# Fitting a nanobody to an acidic strand and its neighboring loops

How does a binder grip a surface where acidic side chains crowd around oily ones? Covering hydrophobic groups is usually favorable, but taking water away from a carboxylate is costly unless a charge or hydrogen bond replaces it. This site, on a Por secretion system C-terminal sorting domain-containing protein from Dyadobacter, poses both tasks at once.

The target sequence, possibly a single domain of the protein: MKYLYALLFTALFWSCNNPPEIEAEPVLTLVTYPNPSRELIRIYVKNDIQAQFTLQIFDPEGEVVYEGSVPEGDPTNDFVISVTDFGTGAFHAVLRMNGSVYTKKFMVL

The starting nanobody: QLQLVESGGGLVQAGGSMRLSCAASRNINNYIFGWHRQAPGKQRELVAKIEREDTDYADSVKGRFTISRDNTKNTVYLQMNSLKVEDTAVYYCAAKRRYVPDPYWGQGTQVTVSS

The two are predicted to dock like this:
Amino acid sequence: MKYLYALLFTALFWSCNNPPEIEAEPVLTLVTYPNPSRELIRIYVKNDIQAQFTLQIFDPEGEVVYEGSVPEGDPTNDFVISVTDFGTGAFHAVLRMNGSVYTKKFMVL
Amino acid sequence: QLQLVESGGGLVQAGGSMRLSCAASRNINNYIFGWHRQAPGKQRELVAKIEREDTDYADSVKGRFTISRDNTKNTVYLQMNSLKVEDTAVYYCAAKRRYVPDPYWGQGTQVTVSS
């Protein structure tokens, strides 16, 4: 009889301790601005654990116009990049981090 | 991907002139170009660089070599005048974007300057 109540309480605590995964913040892992860009693009990477990542930017023809790598443990996560020699059109920022790929499109005028 | 093909190398007498060409497979307007050379037993060294209209040269070739580009032909040139025996090397064309660390390389062309 005593152990039946303990099981009920642990089940309730599990429900309270494991709320639905809440993605309450509209925080994106890869953020690019402004869109459109004329002179620069700023790229922010949400990287709380300071994982290794790579960042590339591709032009409208699929050519790489930016390539950078940040090693594990490096706090660098904010990039200001001149786009004045990129050409115009639709560009893609591609982040590879923790086995995942994140992509953001932005326009250069 | 960008491909680069050098041409124009060969045998030349000291004091002579030679022009190298680097033909690119794509539009080159926003690329930084360099000519490098590697003499036997030596490390590859930058000889000339062009970014837009800005040129830069190794001290050993200043006043003798001129880098230029023709964006309509997607071609970069190295005019080499007053050649010396020590200019003997394989000459390589290289191209890169400002924010891309690794350049594209051509296959190289041999320049031999005989006395």
């Amino acid at each position: 009889m005593k152990y039946l109540y303990a099981l009920l309480f642990t089940a309730l605590f599990w429900s309270c301790n494991n709320p639905p995964e809440i993605e309450a913040e509209p925080v994106l892992t890869l953020v690019t601005y402004p869109n459109p860009s004329r002179e620069l693009i700023r790229i922010y990477v949400k990287n709380d654990i300071q994982a290794q990542f790579t960042l590339q930017i591709f032009d409208p023809e699929g050519e790489v116009v930016y390539e950078g790598s940040v090693p594990e443990g490096d706090p660098t996560n904010d990039f200001v990049i001149s786009v004045t020699d990129f050409g115009t059109g639709a560009f893609h920022a591609v982040l590879r981090m923790n086995g995942s790929v994140y992509t953001k499109k932005f326009m250069v005028l | 991907q960008l491909q680069l093909v050098e041409s124009g190398g060969g045998l030349v007498q000291a004091g002579g002139s030679m022009r190298l060409s680097c033909a690119a497979s794509r539009n080159i307007n926003n690329y930084i170009f360099g000519w490098h050379r590697q003499a036997p037993g030596k490390q590859r060294e930058l000889v000339a660089k062009i970014e837009r209209e800005d040129t830069d040269y190794a001290d050993s070739v200043k006043g003798r070599f001129t880098i230029s580009r023709d964006n309509t032909k997607n071609t970069v040139y190295l005019q080499m005048n007053s050649l010396k025996v020590e200019d003997t090397a394989v000459y390589y064309c290289a191209a890169k974007r400002r924010y891309v660390p690794d350049p594209y390389w051509g296959q190289g062309t041999q320049v031999t300057v005989s006395s």

All structures and binding effects here are computed predictions, so experiments might tell a different story. Residues are numbered sequentially along each chain, not by an antibody scheme.

At the start, the binder's CDR3 loop lies along the target strand running from Val65 to Glu67, while CDR1 reaches target Glu63 and Asp85. Each variant is built on the best design so far and compared with it.

## 1. What does Tyr99Asn do in the middle of CDR3?

Binder Tyr99 nestles against target Tyr66, Ile81 and Phe86. It also hydrogen-bonds to the Ser82 backbone and pairs its own backbone with that of Glu67. The swap is predicted to diminish binding. The variant has no reliable placement on the target, perhaps because small, polar asparagine cannot cover the hydrophobic patch.

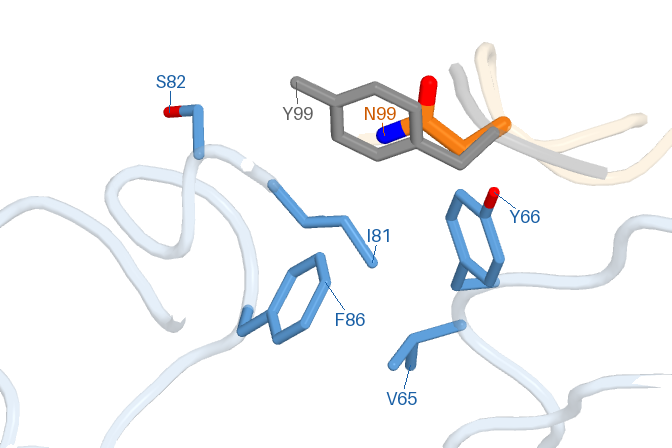
Tyr99Asn, with the old side chain gray, the new one orange, and target residues including Tyr66, Ile81 and Phe86 blue. Each close-up shows one of several predicted models, with close polar atoms joined by dashes; the text goes by what most predictions agree on, which may be fewer bonds.

## 2. How does Val100Phe fare next door?

Binder Val100 rests on target Val64, Val65 and Tyr66. With phenylalanine there, the design scores far below the start. Its pose is uncertain, but a plausible reading is that the ring is too bulky where the chains run so close.

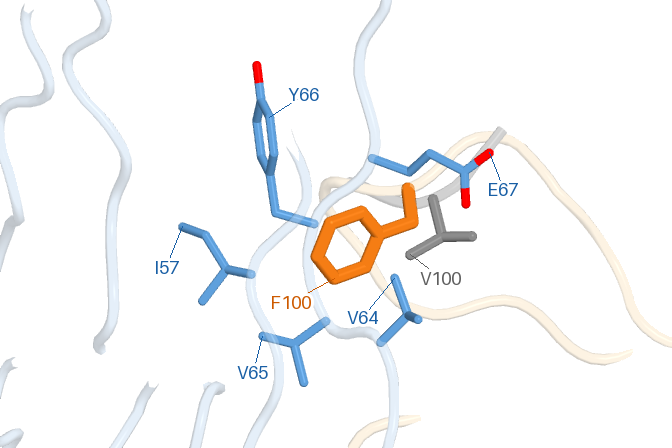
Val100Phe laid onto the earlier pose, near target Ile57 and Val64 through Glu67.

## 3. What comes of Arg52Tyr/Asp54Ser in CDR2?

Binder Arg52 only grazes target Asp85, and binder Asp54 has no lasting contact. Together the swaps are predicted to be neutral, and neither is kept. Tyrosine also just brushes Asp85 and serine finds no partner, suggesting that both positions are peripheral in this design.

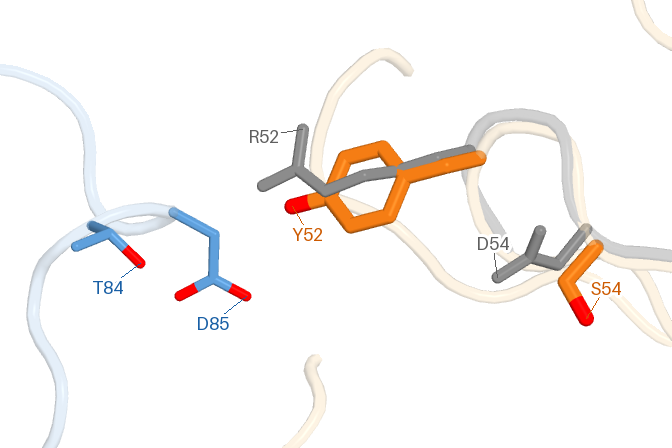
Arg52Tyr/Asp54Ser with target Thr84 and Asp85.

## 4. How does the site respond to Tyr99Arg?

This swap puts a positive charge where the binder's tyrosine meets target Tyr66, Ile81 and Phe86. The variant is inferior by the score. No dependable pose emerges. Although the site is acidic overall, this patch is nonpolar and probably a poor home for a charged group.

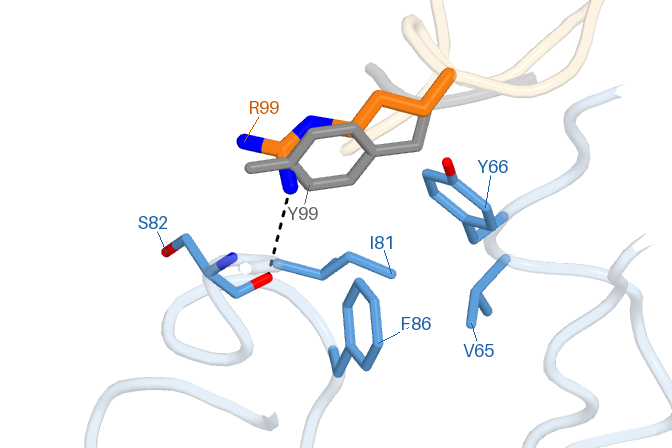
Tyr99Arg beside target Tyr66, Ile81 and Phe86.

## 5. What happens with Arg97Gly?

Binder Arg97 lies against target Val65 and hydrogen-bonds to the Asp85 backbone. Replacing it with glycine is predicted to be strongly deleterious. The complex can no longer be modelled with confidence. Glycine removes the side chain and its charge, and may also loosen CDR3.

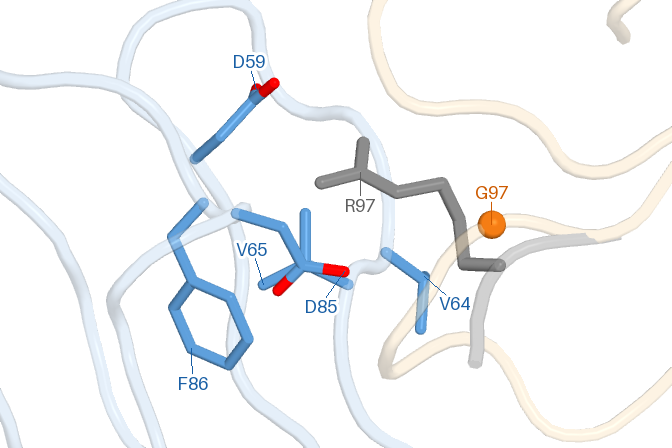
Arg97Gly overlaid on the earlier pose, with target Asp59, Val65, Asp85 and Phe86.

## 6. Where does Tyr99Met land?

A flexible, nonpolar chain replaces the binder ring that covers target Tyr66, Ile81 and Phe86. The variant scores about level with the start, so tyrosine stays. Methionine touches the same residues and keeps the backbone pairing with Glu67, but loses the hydrogen bond to Ser82. Hydrophobic coverage therefore seems to matter more than that bond.

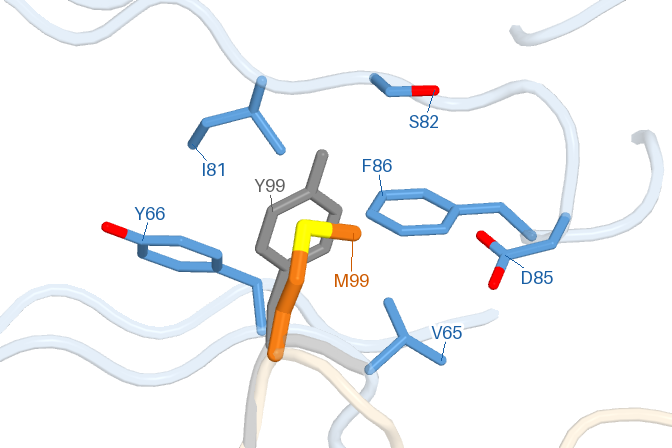
Tyr99Met among target Tyr66, Ile81, Ser82 and Phe86.

## 7. What does Asn30Leu do in CDR1?

Binder Asn30 leans on target Asp85 and hydrogen-bonds to its backbone. Leucine here is predicted to diminish binding. The variant's position on the target is unclear. Leucine may give up the polar contact without offering useful packing in return.

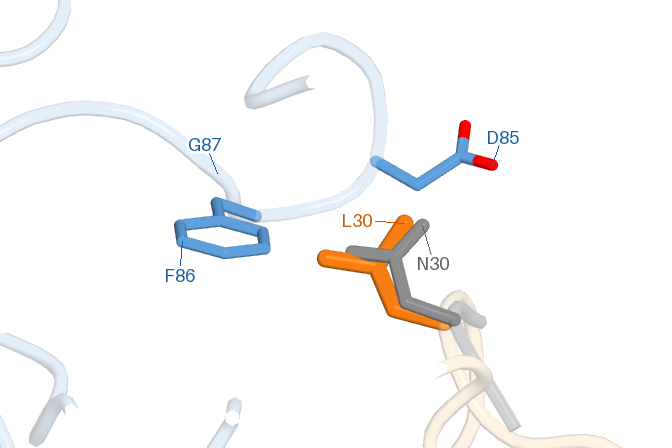
Asn30Leu near target Asp85, Phe86 and Gly87.

## 8. Does Phe33Met make a difference?

Binder Phe33, in CDR1, makes no consistent contact with the target. The swap is predicted to be beneficial, and this variant becomes the best design so far. Methionine has no steady contact either. Elsewhere, binder Arg26 now presses against target Glu63, while binder Asn30 loses its hydrogen bond to Asp85. CDR1 may be settling differently, but the contacts do not really explain the gain.

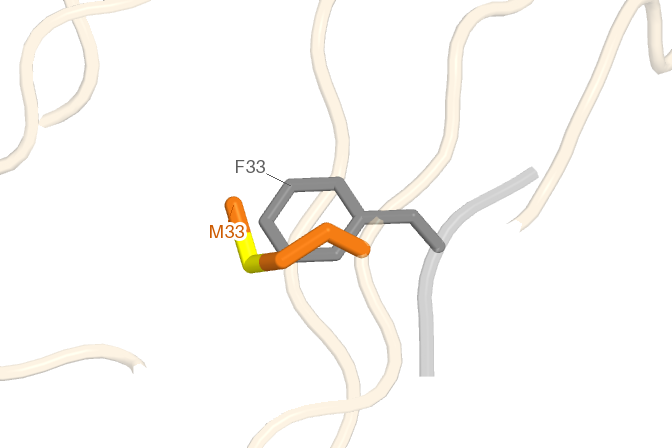
Phe33Met, with no target residue close enough to draw.

## 9. How does Arg97Gly behave alongside Met33?

Binder Arg97 now forms a salt bridge with target Asp59, besides touching Val65 and the Asp85 backbone. The glycine variant scores far below the best design so far. Again there is no trustworthy pose, consistent with arginine anchoring CDR3.

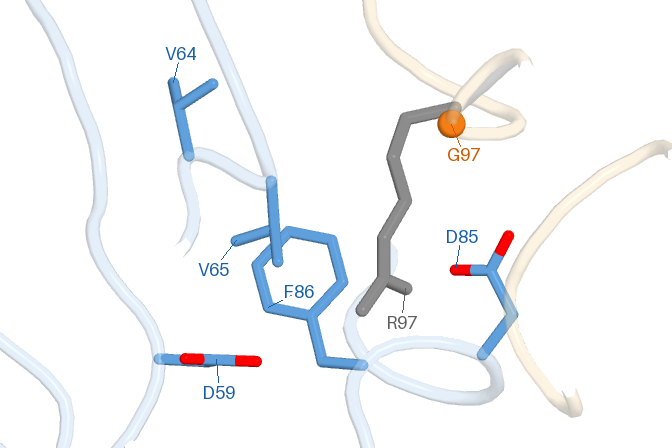
Arg97Gly placed on the earlier pose, near target Asp59, Val65 and Asp85.

## 10. What follows from Arg52Lys?

Binder Arg52 lightly brushes target Thr84 and Asp85. Trading it for lysine is predicted to be neutral, and arginine remains. Lysine keeps the charge but makes no stable contact, so those glancing touches probably contribute little.

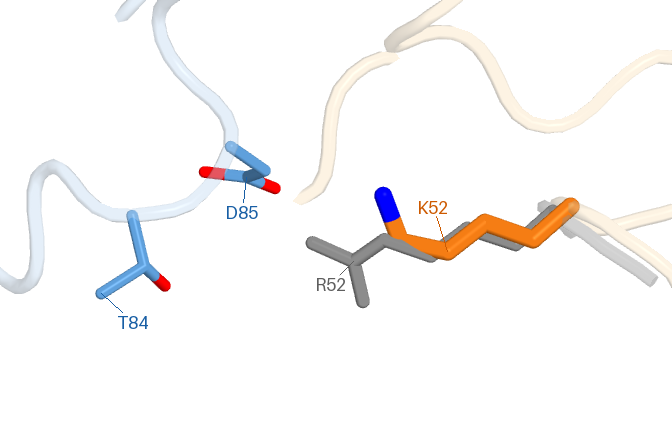
Arg52Lys beside target Thr84 and Asp85.

## 11. What about a larger ring, with Tyr99Trp?

The binder's tyrosine spans target Tyr66, Ile81 and Phe86 and reaches the Ser82 backbone. Tryptophan scores below it. The new residue keeps Tyr66, Phe86 and the Glu67 backbone pairing, but loses Ile81 and the bond to Ser82. Its shape apparently fits the patch less well.

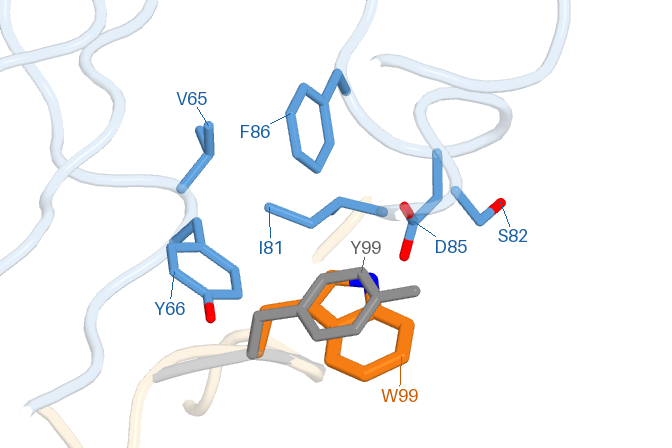
Tyr99Trp with target Tyr66, Ile81, Ser82 and Phe86.

## 12. And a small hydroxyl, with Tyr99Ser?

Serine offers a hydroxyl without the ring that contacts target Tyr66, Ile81 and Phe86. This swap is predicted to be deleterious. Only the Tyr66 contact and the Glu67 backbone pairing survive. Like tryptophan, serine misses Ile81, which methionine reaches, so spanning the whole patch looks important.

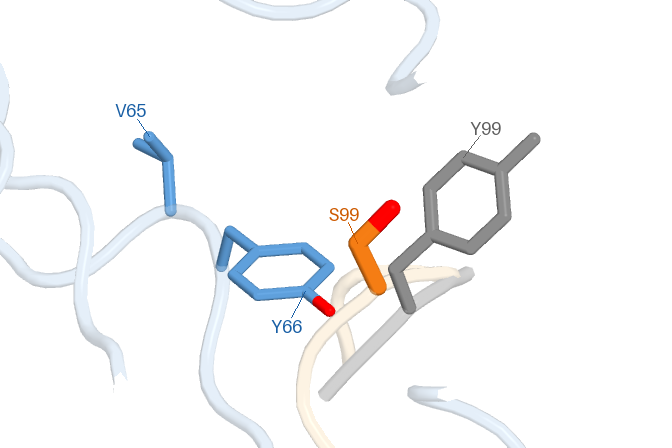
Tyr99Ser, with the old binder laid onto the new pose beside target Val65 and Tyr66.

## 13. What does the charge reversal Glu51Arg do?

Binder Glu51, in CDR2, has no regular partner on the target. Arginine is predicted to boost binding and is carried forward with Met33. It only skims target Asp85, so any benefit may come from a better general charge match in this design.

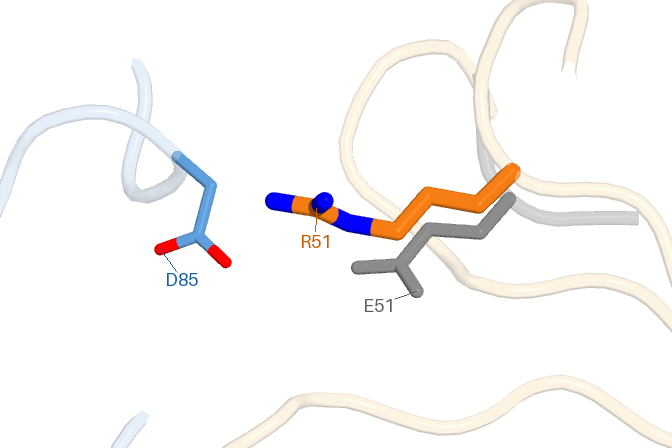
Glu51Arg near target Asp85.

## 14. How does Pro101Lys affect the design?

Binder Pro101, in CDR3, now makes only glancing contact with target Glu67. The lysine variant is superior by the score and becomes the best design so far. Lysine hardly touches Glu67 either, but binder Arg52 gains a hydrogen bond to the target Thr84 backbone. Added positive charge or a freer backbone could be responsible.

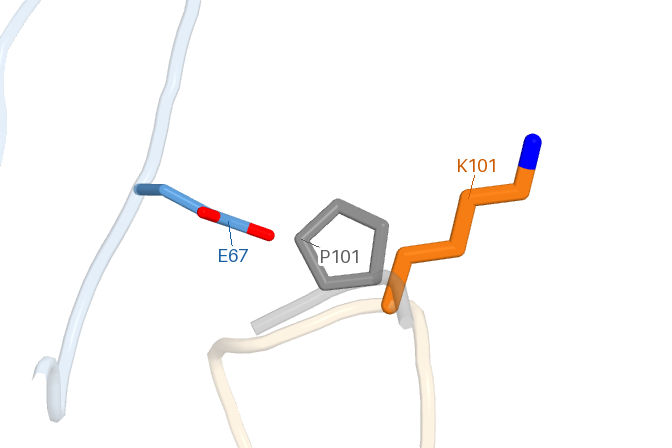
Pro101Lys beside target Glu67.

## 15. What does Asn30Tyr/Lys96Arg change?

Binder Asn30 sits against target Asp85 and Phe86, while Lys96 in CDR3 has no persistent contact. The pair scores above the best design so far, and both swaps are kept. Tyr30 lies on target Phe86 and Gly87, Arg96 finds no steady partner, and binder Arg97 gains a hydrogen bond to the Phe86 backbone. The ring's packing is a tempting explanation, but neither swap is tested alone.

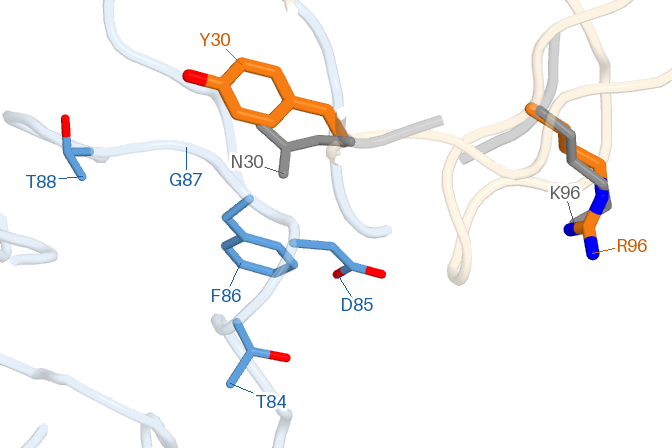
Asn30Tyr/Lys96Arg with target Thr84 through Thr88.

## 16. What is the effect of Val100Asp?

Binder Val100 now contacts the target from Val64 through Glu67. Aspartate is predicted to diminish binding sharply. No convincing pose is found. Burying a carboxylate against nonpolar residues, close to acidic Glu67, is probably costly.

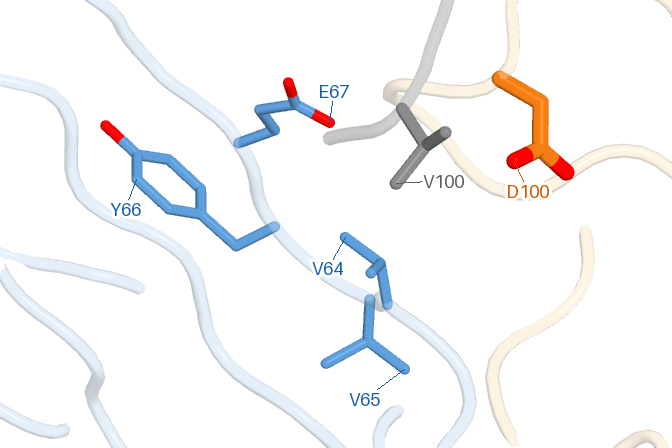
Val100Asp alongside target Val64 through Glu67.

## 17. How does CDR1 take Arg26Trp/Tyr30Phe?

Binder Arg26 forms salt bridges with target Asp59, Glu61 and Glu63, and binder Tyr30 covers Phe86 and Gly87. By the score, this variant is far inferior. Its placement is unresolved. Losing the salt bridges is a plausible cause, though it cannot be separated from losing the tyrosine hydroxyl.

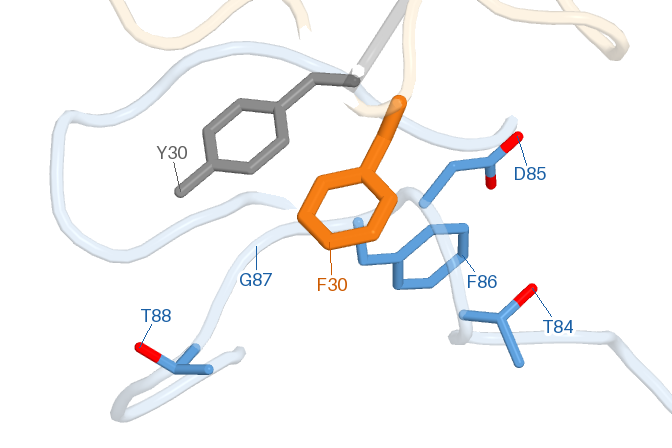
Tyr30Phe, with the variant laid onto the earlier pose near target Thr84 through Thr88.

## 18. How does Val100Phe play out in this background?

The binder's valine still rests along target Val64 through Glu67. Phenylalanine is again predicted to be strongly deleterious. As before, no reliable pose results, which supports the idea of a local size limit.

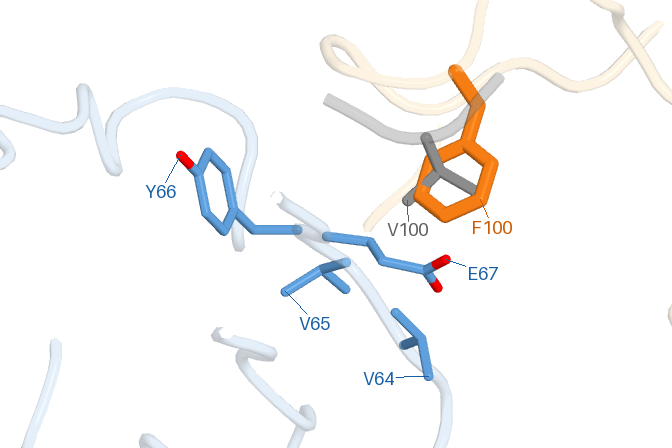
Val100Phe next to target Val64 through Glu67.

## 19. What happens when Arg51Glu restores the original residue?

By now, binder Arg51 forms a salt bridge with target Asp85. The reversal is predicted to be neutral, so arginine stays. Glutamate puts a like charge near Asp85, but binder Arg98 picks up a salt bridge to that residue and may compensate. The value of Arg51 seems to depend on the rest of the design.

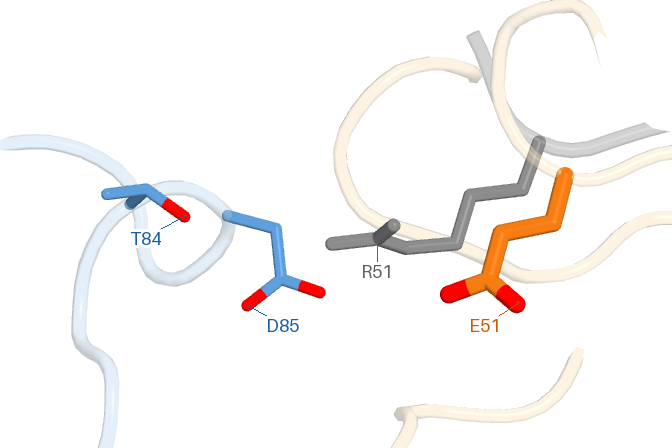
Arg51Glu with target Thr84 and Asp85.

## What this target wants from a binder

The best design overall carries Asn30Tyr/Phe33Met/Glu51Arg/Lys96Arg/Pro101Lys. It scores far above the start, and its interface is predicted with confidence.

Its sequence: QLQLVESGGGLVQAGGSMRLSCAASRNINYYIMGWHRQAPGKQRELVAKIRREDTDYADSVKGRFTISRDNTKNTVYLQMNSLKVEDTAVYYCAARRRYVKDPYWGQGTQVTVSS

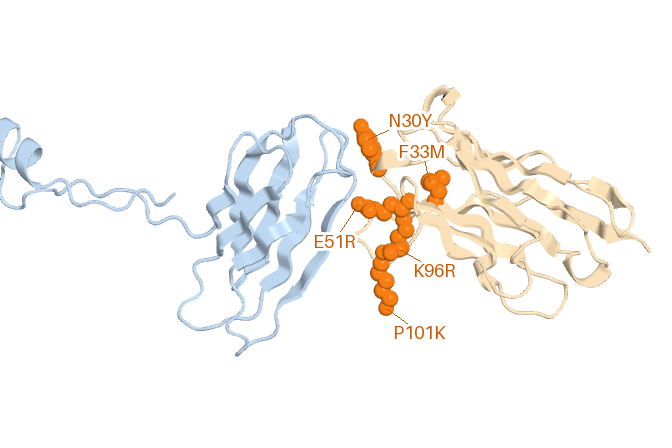
The final complex, with the target pale blue, the binder pale orange and the side chains that differ from the start as orange spheres.

The predictions favor an interface carried by binder positions 97, 99 and 100. Arginine suits 97, where it reaches target Asp59 and Glu63, lies on Val65 and hydrogen-bonds to the backbone of Asp85 and Phe86. Position 99 calls for a largely hydrophobic side chain spanning target Tyr66, Ile81 and Phe86, as tyrosine or methionine does. At 100, compact, nonpolar valine is preferred.

Around this core, the favored design meets the target's acids with binder Arg26 and with hydrogen bonds from Tyr31 and Tyr104 to target Glu63. The predicted gains come from outside the core: Met33, Lys101, Tyr30 together with Arg96, and, depending on context, Arg51. Position 52 tolerates the swaps tried.

The predictions argue against glycine at 97, a bulky ring or an acid at 100, and small polar, charged or oversized residues at 99. They also disfavor leucine at 30 and the Arg26Trp/Tyr30Phe pair. Overall, they favor positive charge near the target's acids and a close nonpolar fit on the patch between them.